The site on this MBL fold metallo-hydrolase from Candidatus Methanollivieraceae posed a mixed chemical problem: a binder had to cover exposed methionine, isoleucine and leucine side chains while accommodating the arginines and lysine around them. All structures and binding effects reported here were computed, not measured.

Target sequence: MKILDHYYFYGNRGMGSNSILIDASPKVIVDTGMNPRGLSKRMAVDGFLPEEIGMVVNTHSHIDHTTGNRFFRRRGAKVLTCLGEYLDLKDVCLKVISTPGHSPGSVCLYDEDNRVLISGDTILPYCVGRWDLPGGDIESLKRSVLKLSELKVDYILPGHMYPLTKKRDILESMNAIMEMLGI

Starting design, a helical minibinder of 92 residues: SSEDEIELTEAEEDEMEALIDVFDPYLIYKLSKKEKKLIMDYLDDVNEGKISSKKLKKYRKKIKKIKKKLSPKDAKNLQAFIDFIDKILKKR

Computed backbone of the complex, before any changes:
Amino acid sequence: MKILDHYYFYGNRGMGSNSILIDASPKVIVDTGMNPRGLSKRMAVDGFLPEEIGMVVNTHSHIDHTTGNRFFRRRGAKVLTCLGEYLDLKDVCLKVISTPGHSPGSVCLYDEDNRVLISGDTILPYCVGRWDLPGGDIESLKRSVLKLSELKVDYILPGHMYPLTKKRDILESMNAIMEMLGI
Amino acid sequence: SSEDEIELTEAEEDEMEALIDVFDPYLIYKLSKKEKKLIMDYLDDVNEGKISSKKLKKYRKKIKKIKKKLSPKDAKNLQAFIDFIDKILKKR
């Protein structure tokens, strides 16, 4: 489903993650979920084939976000294992923000020009990802949420649940999260 | 080679997708590194939609061993994979 220019959101109805398609040069999938065939069927409704994906990026390494990576790699995508400070896609540039807490390697991708935050499992609608799994840490998560709260955001595209596309909902969601965390 | 390669039908792909959608990804944290790799290789092969019958029989055997070590809830997740493999092999 198209959210705004360049950004398509594919919500997962099962235990796998959501996926975000960035229609840029190259075309990027952020998080491949666990069901890449189902993802590809939904992409096809929007006119995208899996062979058109040039790059896969993951918000973190948990298997519910990464299981589909090899499916796209076999179809020509480069799966990035190291991210610099920016993901520069010519017409779209996203800052890579380190946001440990859910996992030690968690990142968010932030498009400042379009005010889009791809939040993985650090920020979900009105909640945060778990910190009680191996590598999780609540104090790191609190610091990461505080850092994200300083950003100007018009769209949150999370790793699970639904996107937030209205400023009012984003403000309410962030306030609820910060209250829950005692920050 | 003379291996029986199985290509999943559309109905079998739909069933596989439904099973993957209910698989609890946190089960992985209860497995050894070798067992995790086995499950991930299985998911990758079925997501590709082509797999040899020899490989499916190997997955079935090894997944059954992993299942025996798990709680009833987690074992149910792996039993679903075993049942899917059996259905595929029975049709061939």
């Amino acid at each position: 489903m198209k959210i705004l220019d360049h950004y398509y959101f594919y919500g997962n109805r099962g235990m796998g993650s959501n996926s975000i398609l960035i229609d840029a040069s190259p075309k990027v999938i952020v998080d491949t979920g666990m069901n890449p065939r189902g993802l590809s069927k939904r992409m096809a409704v929007d006119g995208f084939l899996p062979e058109e994906i040039g790059m896969v990026v993951n918000t973190h390494s948990h298997i519910d976000h990464t299981t589909g990576n090899r499916f796209f790699r076999r179809r020509g995508a480069k799966v990035l294992t190291c991210l610099g400070e920016y993901l520069d896609l010519k017409d779209v540039c996203l800052k890579v923000i380190s946001t440990p807490g859910h996992s030690p390697g968690s990142v968010c991708l932030y498009d400042e020009d379009n005010r889009v935050l791809i939040s993985g499992d650090t920020i979900l609608p009105y909640c945060v990802g778990r910190w009680d799994l191996p590598g999780g840490d609540i104090e790191s998560l609190k610091r990461s949420v505080l850092k994200l709260s300083e950003l100007k955001v018009d769209y949150i595209l999370p790793g699970h649940m639904y996107p937030l596309t209205k400023k009012r909902d984003i403000l309410e969601s962030m306030n609820a999260i910060m209250e829950m965390l005692g920050i | 080679s003379s291996e029986d390669e199985i290509e999943l039908t559309e109905a079998e792909e739909d069933e596989m997708e439904a099973l993957i959608d209910v698989f609890d990804p946190y089960l992985i944290y209860k497995l050894s590194k070798k067992e995790k790799k086995l499950i991930m290789d299985y998911l990758d092969d079925v997501n590709e939609g082509k797999i040899s019958s020899k490989k499916l029989k190997k997955y079935r055997k090894k997944i059954k061993k992993i299942k025996k070590k798990l709680s009833p809830k987690d074992a149910k997740n792996l039993q679903a994979f075993i049942d899917f493999i059996d259905k595929i092999l029975k049709k061939r």

The first design changed aspartate 21 to lysine in the binder's first helix. The aspartate lay against the target's Gly14 and hydrogen-bonded to Asn35 and, backbone to backbone, to Met15. The predicted interface was far worse than the starting one. Lysine kept the backbone bond but lost the bond to Asn35, and its positive charge probably suited this basic site poorly.

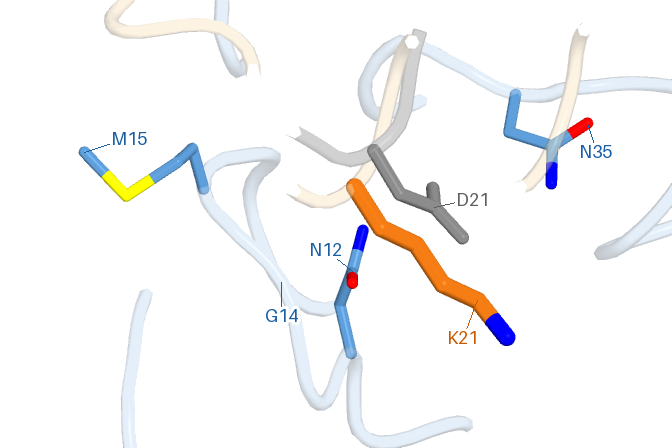
Aspartate 21 to lysine, with the old side chain in gray, the new one in orange and target residues Asn12, Gly14, Met15 and Asn35 in blue. Each close-up shows one of several predicted models, with close polar atoms joined by dashes; the text goes by what most predictions agree on, which may be fewer bonds.

The next design combined aspartate 21 to arginine with asparagine 47 to tyrosine. Asn47, in the third helix, touched the target's Pro36 and hydrogen-bonded to the Met34 backbone and, through its own backbone, to Arg37. This binder was predicted to stick far less well than the starting design. No reliable pose emerged, and either the positive charge or the bulky ring could have been responsible.

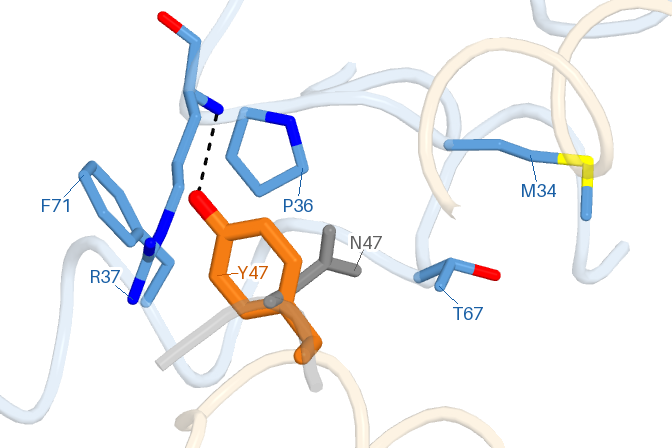
Asparagine 47 to tyrosine, near target Met34, Pro36, Arg37, Thr67 and Phe71.

Methionine 16 to tryptophan altered a first-helix residue with no consistent target contact. The change was expected to strengthen binding, and it was carried forward. Tryptophan made no consistent contact either. The binder's Ile20 gained contact with the target's Asn35, while binder Asp21 lost its bond to that residue. These shifts did not explain the gain, which may have been indirect.

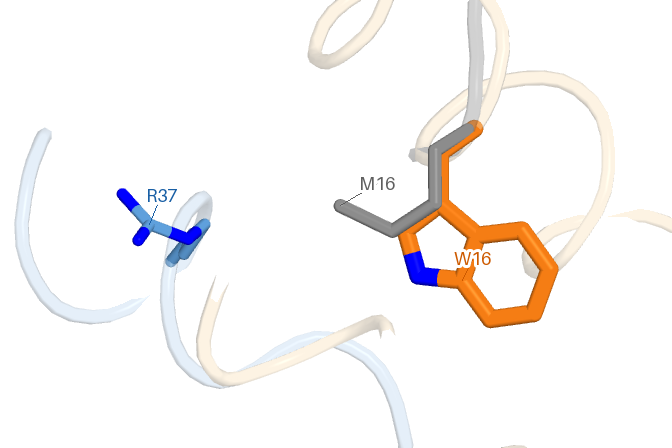
Methionine 16 to tryptophan, with target Arg37.

A reversal, tryptophan 16 to methionine, was paired with proline 25 to glycine. Pro25, in the second helix, had originally nestled among the target's Met15, Met34, Ile63 and Asp64. The pair was judged a large loss for predicted binding and gave no dependable pose. Since the starting design had docked with methionine, the likelier cause was glycine, which lacks proline's nonpolar ring and rigidity.

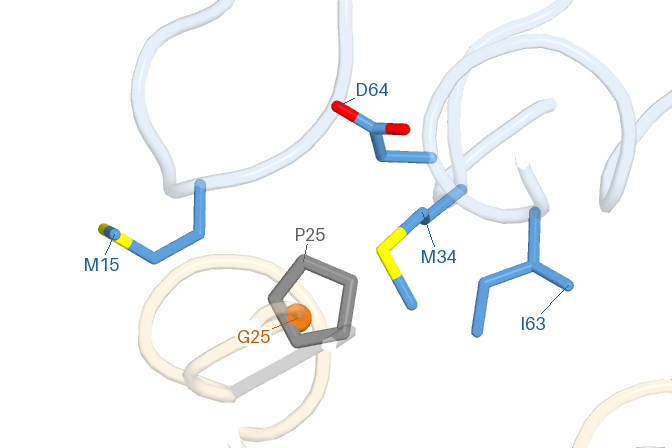
Proline 25 to glycine, among target Met15, Met34, Ile63 and Asp64.

Lysine 36 to tyrosine and glutamate 48 to lysine both lay in the third helix. Lys36 grazed the target's Ile63, while Glu48 formed salt bridges with Arg74 and Arg75 and a backbone hydrogen bond to Arg37. The modelled interface was far worse than that of the best design so far. The binder could not be placed with confidence. Repulsion between lysine and the arginines was plausible, although tyrosine may have contributed.

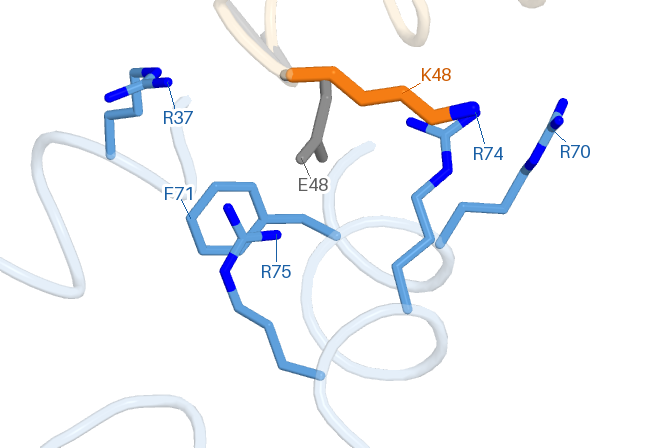
Glutamate 48 to lysine, overlaid on the earlier pose beside target Arg37, Arg70, Phe71, Arg74 and Arg75.

Glutamate 17 to arginine replaced a first-helix residue that had touched the target's Asn35 and paired with Lys41. This binder was predicted to hold about as well as the best design so far and was not kept. Arginine only brushed Asn35. The target's Lys41 also lost its bridge to binder Asp14 but gained one to binder Glu13, which perhaps compensated.

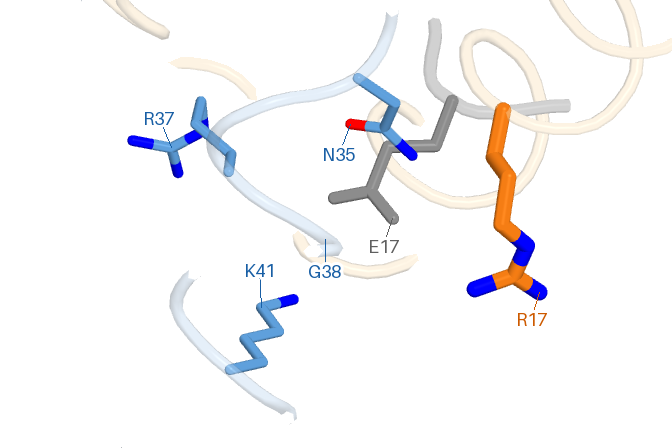
Glutamate 17 to arginine, near target Asn35, Arg37, Gly38 and Lys41.

Glutamate 48 to alanine removed the carboxylate that paired with the target's Arg74 and Arg75. The calculations suggested weaker binding than in the best design so far. Alanine still touched Arg74, but both salt bridges and the backbone bond to Arg37 disappeared, and neighboring charge pairs rearranged. The arginines apparently favored an acidic partner here.

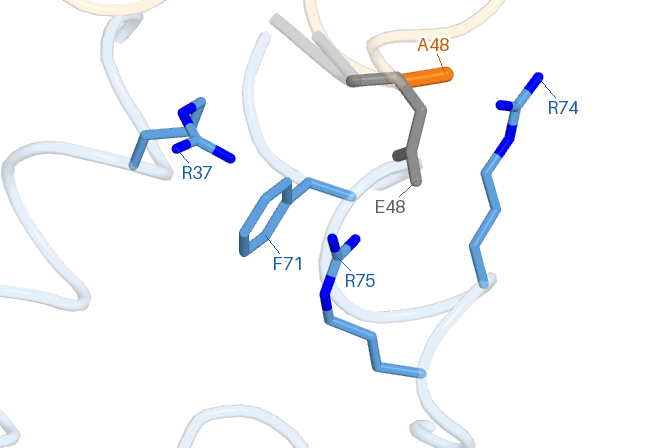
Glutamate 48 to alanine, near target Arg37, Phe71, Arg74 and Arg75.

Glutamate 17 to arginine was then combined with asparagine 47 to glutamate, replacing residues that met the target's Lys41 and Met34 backbone, respectively. The combination counted as a large predicted loss against the best design so far. No trustworthy pose was found. Because the arginine alone had been tolerated, suspicion fell on position 47.

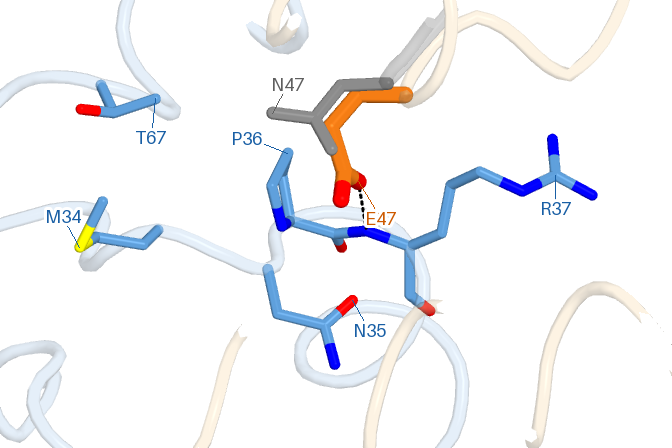
Asparagine 47 to glutamate in the double change, near target Met34, Asn35, Pro36, Arg37 and Thr67.

Another design joined lysine 36 to leucine with glycine 49 to methionine. Lys36 only skimmed the target's Ile63, and Gly49, in the loop after the third helix, only skimmed Arg37. The computed interface fell far below that of the best design so far. Methionine settled against Arg37 and leucine found no stable partner, while binder Ile20 and Pro25 lost contact with target Met34 and Ile63, respectively. Either change might have shifted this nonpolar packing.

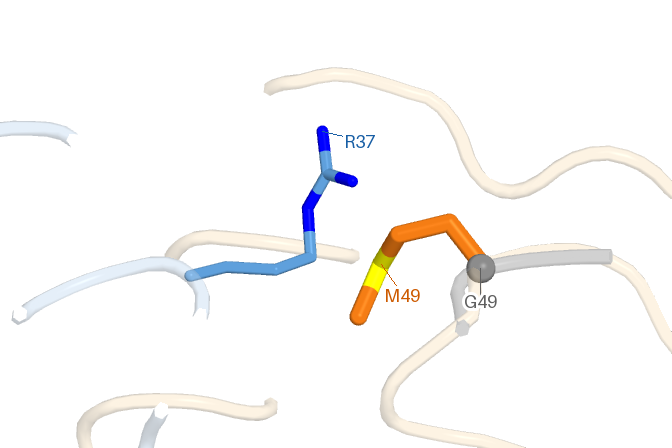
Glycine 49 to methionine, with target Arg37.

Asparagine 47 to glutamate was next made alone, replacing the amide beside the target's Met34 backbone. The binder was modelled as sticking far more weakly than the best design so far. Glutamate still touched Pro36, but the hydrogen bonds to Met34 and Arg37 were gone. Like tyrosine, it lacks asparagine's short, hydrogen-donating amide, which this position probably required.

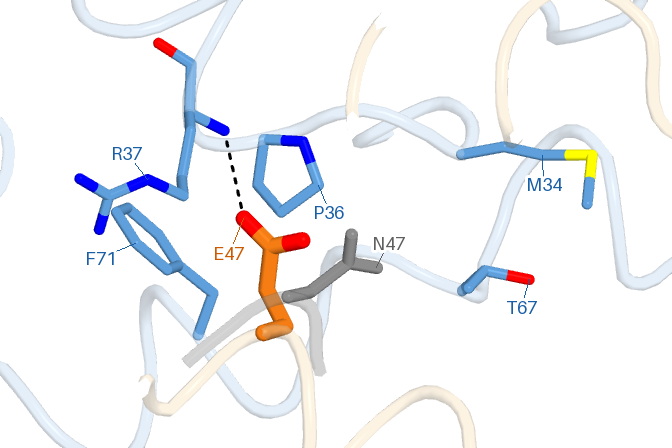
Asparagine 47 to glutamate alone, near target Met34, Pro36, Arg37, Thr67 and Phe71.

Aspartate 41 to asparagine neutralized a third-helix residue that formed a salt bridge with the target's Arg70. Binding was expected to remain about the same, and the best design so far was retained. Asparagine hydrogen-bonded to Arg70 instead, suggesting that a neutral polar partner sufficed.

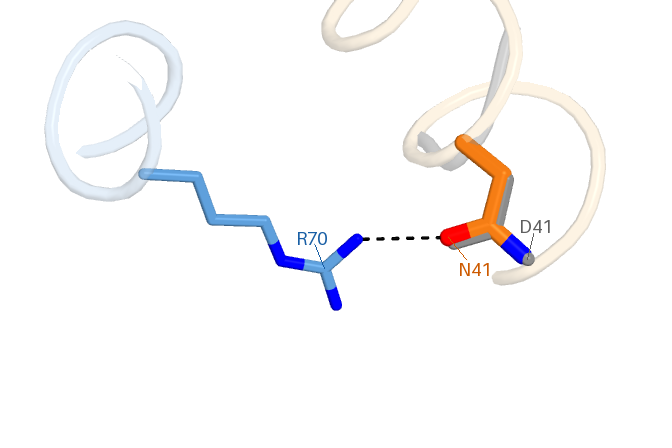
Aspartate 41 to asparagine, with target Arg70.

Phenylalanine 23 to histidine accompanied aspartate 44 to proline. Phe23, in the loop after the first helix, rested on the target's Met34, and Asp44, in the third helix, had paired with Arg70 and Arg74. The predictions marked this as a large setback from the best design so far, with no credible pose. Histidine is a more polar partner for methionine, and proline removes a charge and can distort a helix, but their effects were not separated.

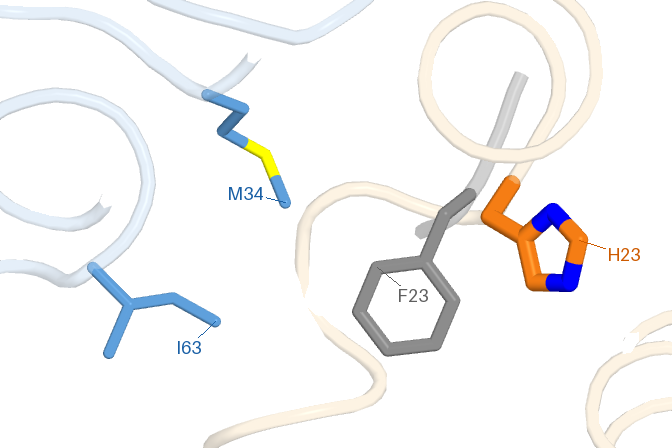
Phenylalanine 23 to histidine, overlaid on the earlier pose beside target Met34 and Ile63.

Glutamate 13 to glutamine was made with leucine 43 to valine. Glu13, in the first helix, formed a salt bridge with the target's Arg37, and Leu43, in the third, lay against Thr67. The predicted interface was better than that of the best design so far, and both changes were carried forward. Glutamine hydrogen-bonded to Arg37, while valine scarcely reached Thr67. Binder Glu17 gained a salt bridge to Arg37, and binder Asp21 regained its bond to Asn35. This reorganization may have helped, but neither change could be credited alone.

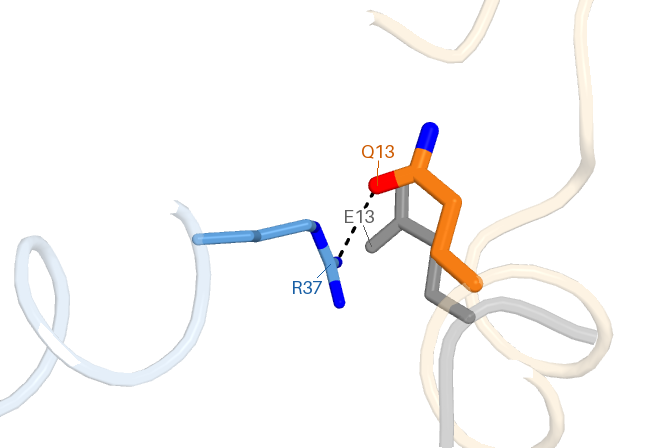
Glutamate 13 to glutamine, with target Arg37.

Glutamate 17 to phenylalanine and glutamate 48 to isoleucine replaced acids that paired with the target's Arg37 and Lys41, and with Arg74 and Arg75, respectively. The binder was predicted to stick far less well than the best design so far. Phenylalanine spread across Asn35, Arg37, Gly38 and Lys41, and isoleucine touched Arg70 and Arg74 and made a backbone bond to Arg37. The added packing apparently could not replace the lost salt bridges.

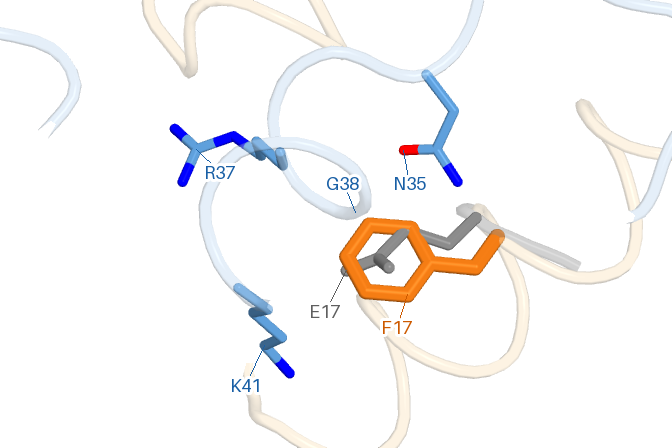
Glutamate 17 to phenylalanine, near target Asn35, Arg37, Gly38 and Lys41.

Isoleucine 28 to serine shrank a second-helix side chain resting on the target's Ile63. Binding was expected to be essentially unchanged, and the change was not adopted. Serine still touched Ile63, so bulk seemed dispensable here.

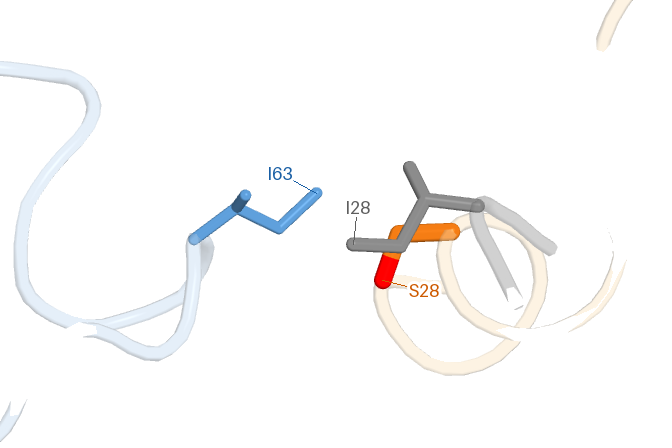
Isoleucine 28 to serine, with target Ile63.

The best design overall carried methionine 16 to tryptophan, glutamate 13 to glutamine and leucine 43 to valine. Its interface was confidently modelled and predicted to be far better than the starting one.

Final sequence: SSEDEIELTEAEQDEWEALIDVFDPYLIYKLSKKEKKLIMDYVDDVNEGKISSKKLKKYRKKIKKIKKKLSPKDAKNLQAFIDFIDKILKKR

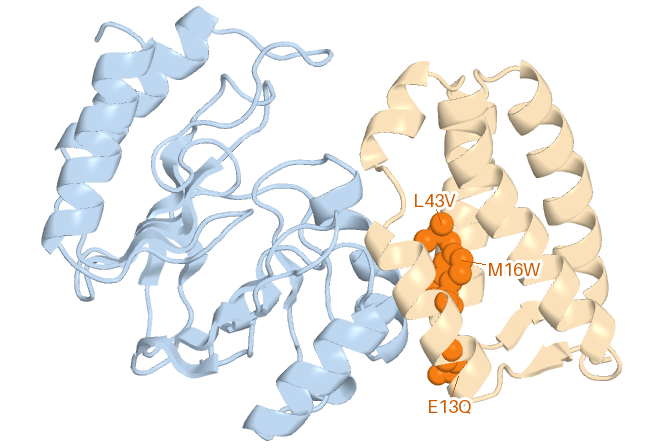
The final complex, with the target in pale blue, the binder in pale orange and side chains differing from the start as orange spheres.

The predictions favored a nonpolar center bordered by acidic and polar groups. Binder Ile20, Phe23, Pro25 and Met40 covered the target's Met15, Met34 and Ile63, while binder Tyr26 and Tyr29 lay against Leu133, although most of these positions were not varied. The clearest preferences were for asparagine at binder position 47, bonding to the Met34 backbone, glutamate at 48, facing Arg74 and Arg75, aspartate over a basic residue at 21, and probably proline at 25. Tryptophan at 16 was favored for unclear reasons, as was Gln13 together with Val43, whereas positions 17, 28 and 41 each tolerated a substitution. The predictions argued against positive charge at 21, a longer side chain at 47, and trading the salt bridges at 48 for nonpolar contact.